# Fitting an antibody to a charged and greasy patch

The target, a helix-turn-helix transcriptional regulator from Providencia, posed a mixed chemical problem. Its site combined charged side chains, hydrophobic helix surfaces and a short loop with exposed backbone. An antibody covering such a patch has to bury the greasy parts without stranding polar groups away from water.

Target sequence: MHIAKKKNIYALLGNHLRKARVSKGLSGNELGSIIHLSQQQVSRYELGINKLSLDKLIEIVIFLDIDINEITKIIAKQVEYEKMS

Starting antibody Fv: VH: DVQLQESGPSLVKPSQTLSLTCSVTGDSRRVRIWSWIRKFPGNRLEYMGYVYNPESKSYNPSLKSRISITRDTSKNQYYLDLNSVTTEDTATYYCANLFNGYWGQGTLVTVSA VL: DIVLTQSPATLSVTPGNSVSLSCRASQSIEEVLHWYQQKSHESPRLLIKAASELDSGIPSRFSGSGSGTDFTLSINSVETEDFGMYFCQQSYDDRRTFGGGTKLEIK

Residues are numbered sequentially along each chain, not by an antibody scheme. All structures and effects were computed, not measured, with each outcome resting on how a predicted interface was rated.

## 1. Heavy Y52L + light R96K

Heavy Y52 lay against target I34 and F63, while light R96 formed a salt bridge with target E30 and a hydrogen bond to the target G25 backbone. The mutant ranked better and became the running best.

Lysine kept both polar interactions, and leucine retained only the contact with target I34. These contacts did not explain the gain, and neither replacement could be credited alone.

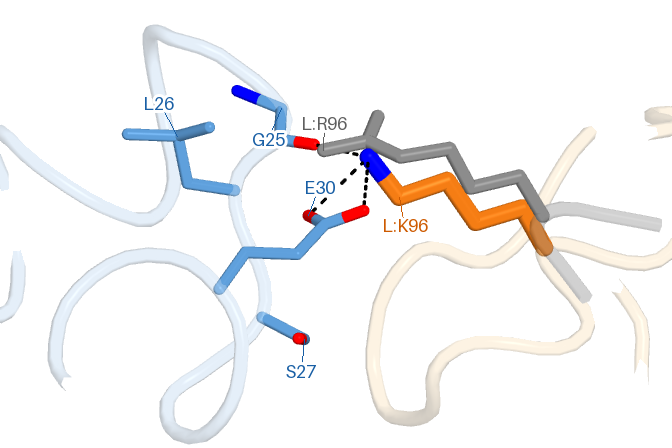
Light R96K is shown with the old side chain gray, the new one orange, and target G25, L26, S27 and E30 blue. In every panel, a dashed line is a polar contact in that particular model; the text counts only contacts that most of the models share.

## 2. Heavy V31N + light D55N

Neither original residue had a steady contact with the target. The ranking hardly moved, and the running best stayed.

Heavy N31 grazed target I62 and F63, and light N55 remained out of contact. Heavy R30 lost a salt bridge to target D65 and heavy R32 left target F63, at no evident net cost.

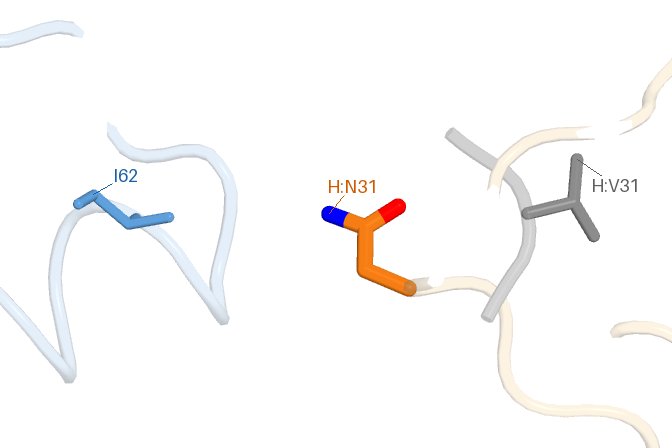
Heavy V31N is shown near target I62, with the old binder laid onto the new pose.

## 3. Heavy V31N + heavy G101N + light V32A

Of these residues, only light V32 touched the target steadily, at V22. The combination was predicted to strengthen binding, and all three replacements were carried forward.

Neither asparagine made a steady contact. Light A32 only brushed target V22, but light E31 and A50 now met that valine in place of light H34. Heavy R30 lost its bridge to target D65, and heavy I33 left target F63. A smaller side chain may have let the light loops settle around the valine, though no mutant isolated that effect.

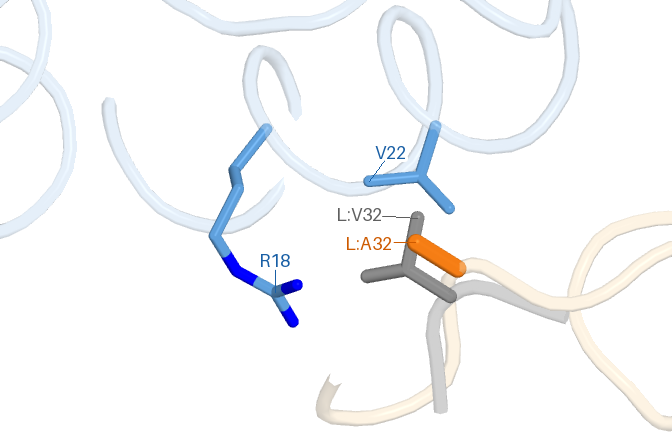
Light V32A is shown beside target R18 and V22.

## 4. Heavy R29I + light E31D

Heavy R29 had no steady partner, whereas light E31 paired with target R18 and rested on target V22. This mutant ranked level with the running best and was not kept.

Heavy I29 made no steady contact either. The shorter aspartate preserved the salt bridge but lost the valine, which light H34 picked up, perhaps in compensation.

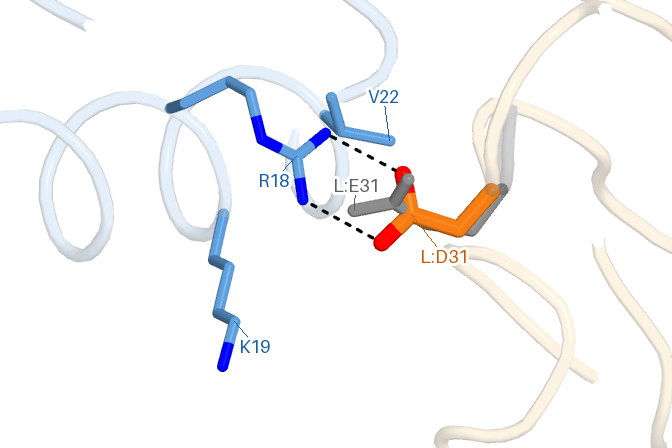
Light E31D is shown with target R18, K19 and V22.

## 5. Heavy Y50F + heavy S56D

Heavy Y50 leaned on target E30, and heavy S56 skimmed target S33. Predicted binding was essentially unchanged, so the running best stood.

Phenylalanine contacted target E30 and I34, suggesting that the tyrosine hydroxyl was dispensable. Aspartate made only glancing contacts with target S33, I34 and H36. Even a new hydrogen bond from heavy S58 to target E30 brought no net benefit.

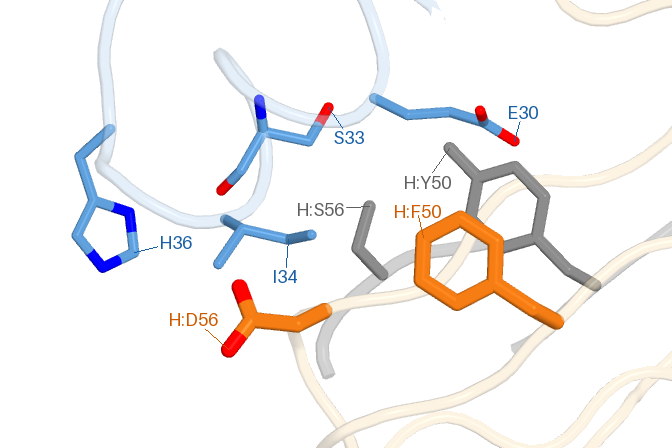
Heavy Y50F + heavy S56D are shown with target E30, S33, I34 and H36.

## 6. Heavy Y50F + heavy L52A + light K96L

Heavy Y50 touched target E30, heavy L52 covered target S33 and I34, and light K96 linked the target's G25 backbone and E30 carboxylate. The mutant ranked far worse and was discarded.

Phenylalanine stayed against target E30, but the alanine and leucine made only faint contacts. Both polar bonds of the lysine vanished, as did the hydrogen bonds from light D94 to target S27 and N29. Since heavy Y50F was tolerated elsewhere, losing this polar network was a likely cause, although reduced packing at heavy 52 may have contributed.

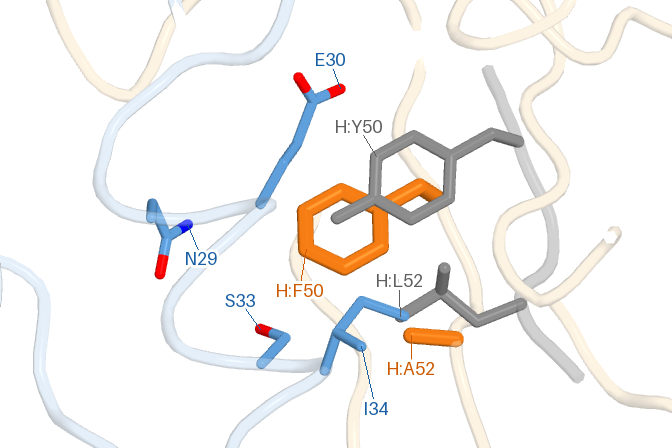
Heavy Y50F + heavy L52A are shown with target N29, E30, S33 and I34.

## 7. Heavy F99A + light E31D + light R95N

Heavy F99 nestled among target K24, L26, F63 and L64. Light E31 engaged target R18 and V22, and light R95 had no steady partner. The result ranked about the same, and nothing was carried forward.

Alanine still reached target K24 and L26, aspartate kept the salt bridge, and asparagine stayed out of contact. The aromatic ring apparently mattered less than its broad contacts suggested.

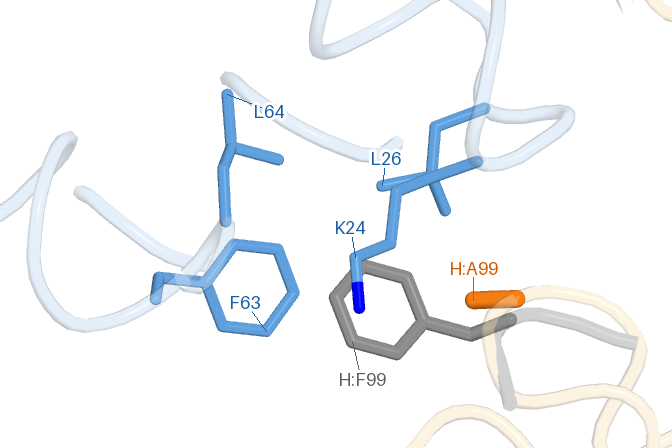
Heavy F99A is shown among target K24, L26, F63 and L64.

## 8. Heavy I33H + heavy L52Y + heavy S58G

Heavy I33 and L52 shared target I34, with the leucine also meeting target S33; heavy S58 had no steady contact. No real change in binding was predicted, leaving the running best in place.

Histidine hydrogen-bonded to target E30 and tyrosine lay against target I34 and F63, while heavy F99 lost target L64. These exchanges may have balanced out.

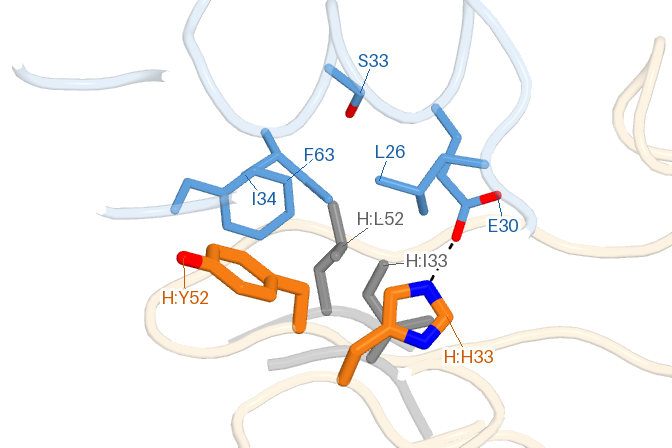
Heavy I33H + heavy L52Y are shown with target L26, E30, S33, I34 and F63.

## 9. Heavy I33F + heavy L52V + light E31W

Both heavy residues touched target I34, and light E31 bridged to target R18 beside target V22. The replacements were predicted to weaken binding and were dropped.

Phenylalanine spread over target L26, I34 and F63, while valine kept target I34 but not S33. Tryptophan lay along target R18, K19 and V22 without a salt bridge. Added bulk or the shorter side chain at heavy 52 may have fitted poorly, but the contacts singled out no cause.

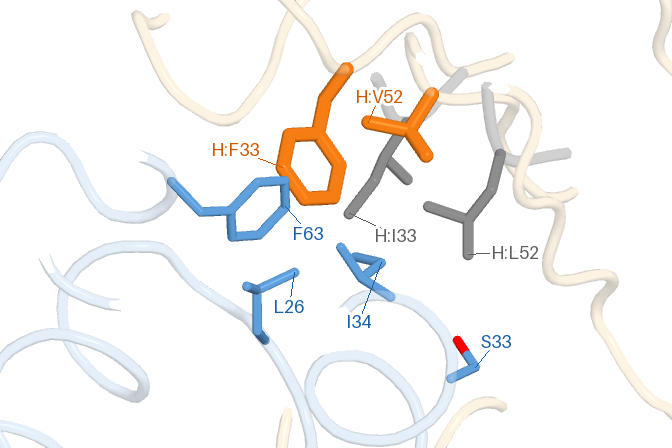
Heavy I33F + heavy L52V are shown with target L26, S33, I34 and F63.

## 10. Heavy R30S + light A32Y + light S91A

Heavy R30 had no steady partner, light A32 grazed target V22, and light S91 sat against target G25. This mutant fell far below the running best in rank and was set aside.

Heavy S30 stayed clear, and light A91 kept the glycine contact. Tyrosine hydrogen-bonded to target R18 and R21 and covered target V22, which light E31 lost. Despite its new bonds, the large ring may have disturbed the seating of the light loops, though its effect was not isolated.

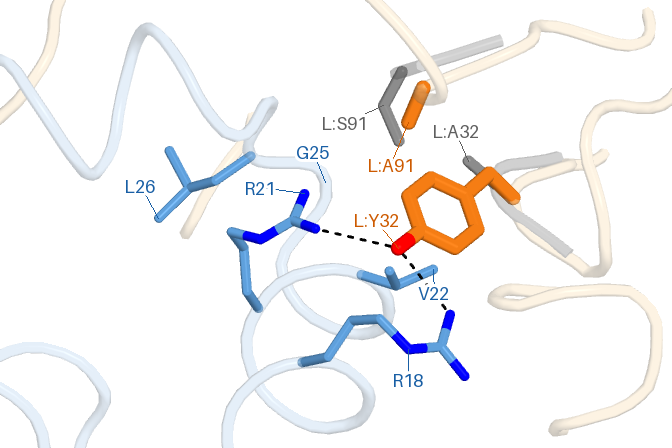
Light A32Y + light S91A are shown with target R18, R21, V22, G25 and L26.

## 11. Heavy R32I + heavy L52Y + heavy F99Q

Heavy R32 brushed target I34, heavy L52 covered target S33 and I34, and heavy F99 spanned target K24, L26, F63 and L64. The ranking stayed much as it was, and so the running best remained.

Isoleucine made no steady contact, tyrosine kept target I34, and glutamine kept only target K24. Again, heavy 99 seemed not to need a ring.

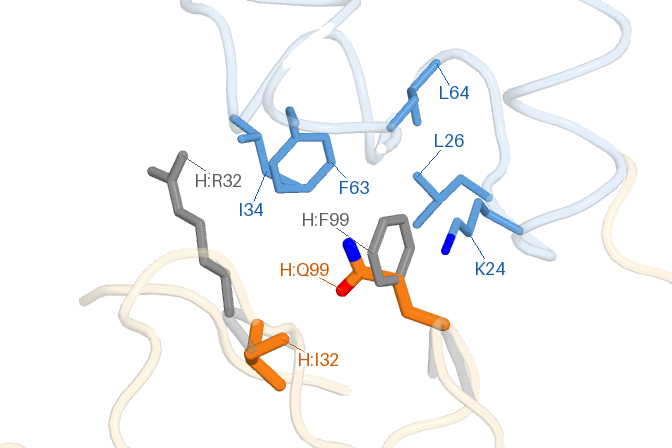
Heavy F99Q + heavy R32I are shown with target K24, L26, I34, F63 and L64.

## 12. Heavy Y50F + light Y92L

Heavy Y50 rested on target E30, and light Y92 lightly touched target S27. The pair was predicted to leave binding about the same and was not adopted.

Phenylalanine added target I34, and leucine remained marginal. Heavy Y47 gained a hydrogen bond to target E30, and heavy S56 one to the target S33 backbone. Neither replaced tyrosine appeared to need its hydroxyl.

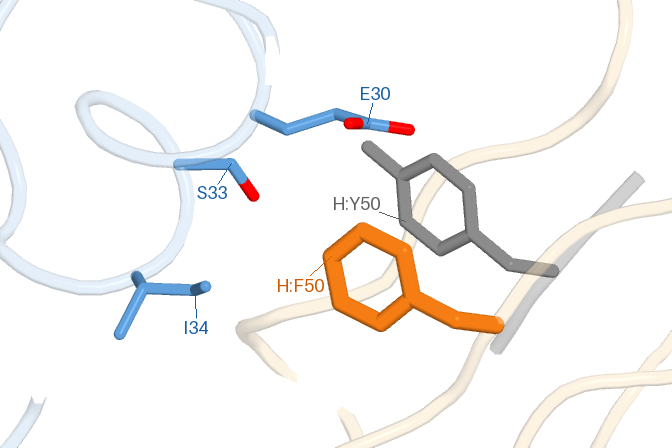
Heavy Y50F is shown with target E30, S33 and I34.

## 13. Heavy F99A + light E31D

Heavy F99 occupied the patch around target L26 and F63, and light E31 met target R18 and V22. The mutant roughly tied with the running best and did not displace it.

Alanine retained only target L26, and aspartate only the salt bridge. This made it unlikely that light R95N had masked a penalty in mutant 7.

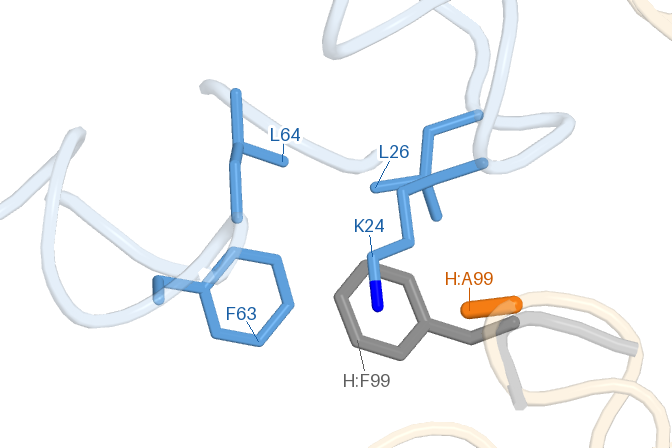
Heavy F99A is shown beside target K24, L26, F63 and L64.

## 14. Heavy L98R + light E31M + light D93N

Heavy L98 and light D93 skimmed target K24 and S27, respectively, while light E31 paired with target R18. Predicted binding held steady, and the running best was retained.

Arginine and asparagine stayed peripheral. Methionine traded the salt bridge for packing along target R18, K19 and V22, while light H34 reached target V22 and light K49 target S23. The bridge thus looked replaceable, and its loss alone probably did not explain mutant 9.

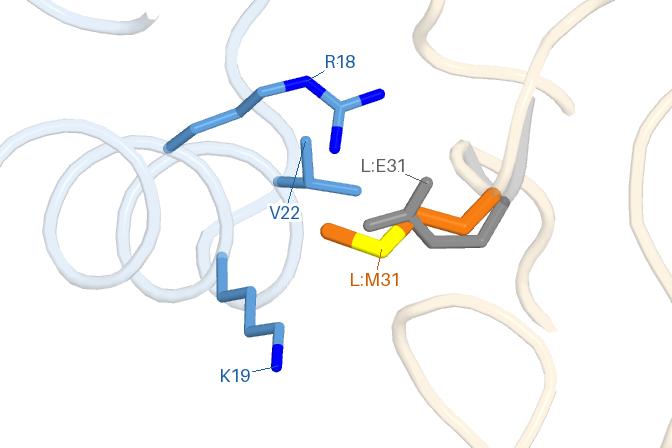
Light E31M is shown with target R18, K19 and V22.

## 15. Heavy Y50R + light E30L + light A32K

Heavy Y50 lay on target E30, light E30 formed a salt bridge with target R18, and light A32 just reached target V22. The mutant ranked worse and was not kept.

Arginine gained a salt bridge to target E30, but leucine gave up the one to target R18. Lysine, while contacting target V22, brought positive charge close to target R18 and R21. Removing an acid and adding a base beside these arginines plausibly outweighed the new pairing.

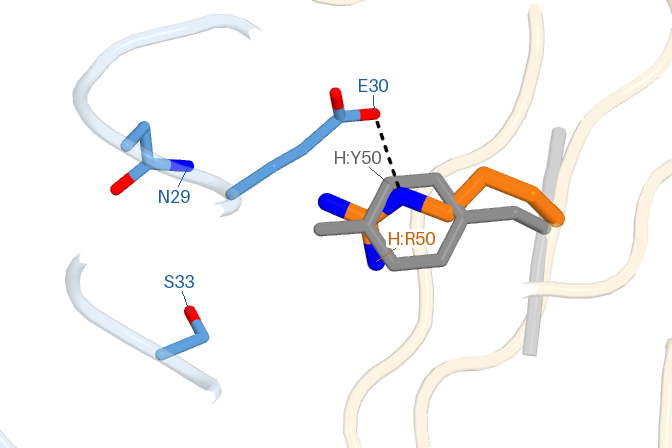
Heavy Y50R is shown with target N29, E30 and S33.

## What the target wants from a binder

The overall best was mutant 3, carrying heavy V31N + heavy Y52L + heavy G101N + light V32A + light R96K. It ranked far better than the start, and its interface was predicted with confidence.

Final sequence: VH: DVQLQESGPSLVKPSQTLSLTCSVTGDSRRNRIWSWIRKFPGNRLEYMGYVLNPESKSYNPSLKSRISITRDTSKNQYYLDLNSVTTEDTATYYCANLFNNYWGQGTLVTVSA VL: DIVLTQSPATLSVTPGNSVSLSCRASQSIEEALHWYQQKSHESPRLLIKAASELDSGIPSRFSGSGSGTDFTLSINSVETEDFGMYFCQQSYDDRKTFGGGTKLEIK

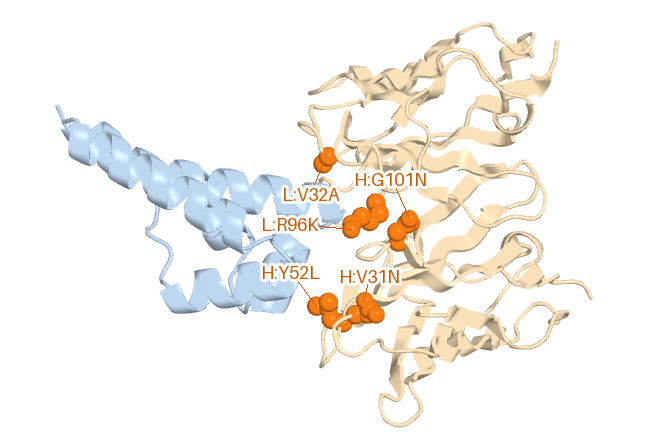
The final complex is shown with the target pale blue, the binder pale orange, and side chains that differ from the start as orange spheres.

The predictions favored a polar core, with a base at light 96 reaching target E30 and the G25 backbone, and light D94 hydrogen-bonding to target S27 and N29. Near target R18 and V22 they favored a small residue at light 32 and an acid at light 30, while light 31 accepted glutamate, aspartate or methionine.

Heavy I33, Y50, L52 and F99 supplied packing around target L26, E30, I34 and F63. This side was more permissive, particularly at heavy 99, and extra contacts did not reliably improve the rank.

The predictions disfavored combinations that put bulk or positive charge at light 32, removed the charge at light 96 while trimming heavy 52, or placed large aromatics at both heavy 33 and light 31. Because every mutant combined replacements, these preferences remain inferences about individual positions.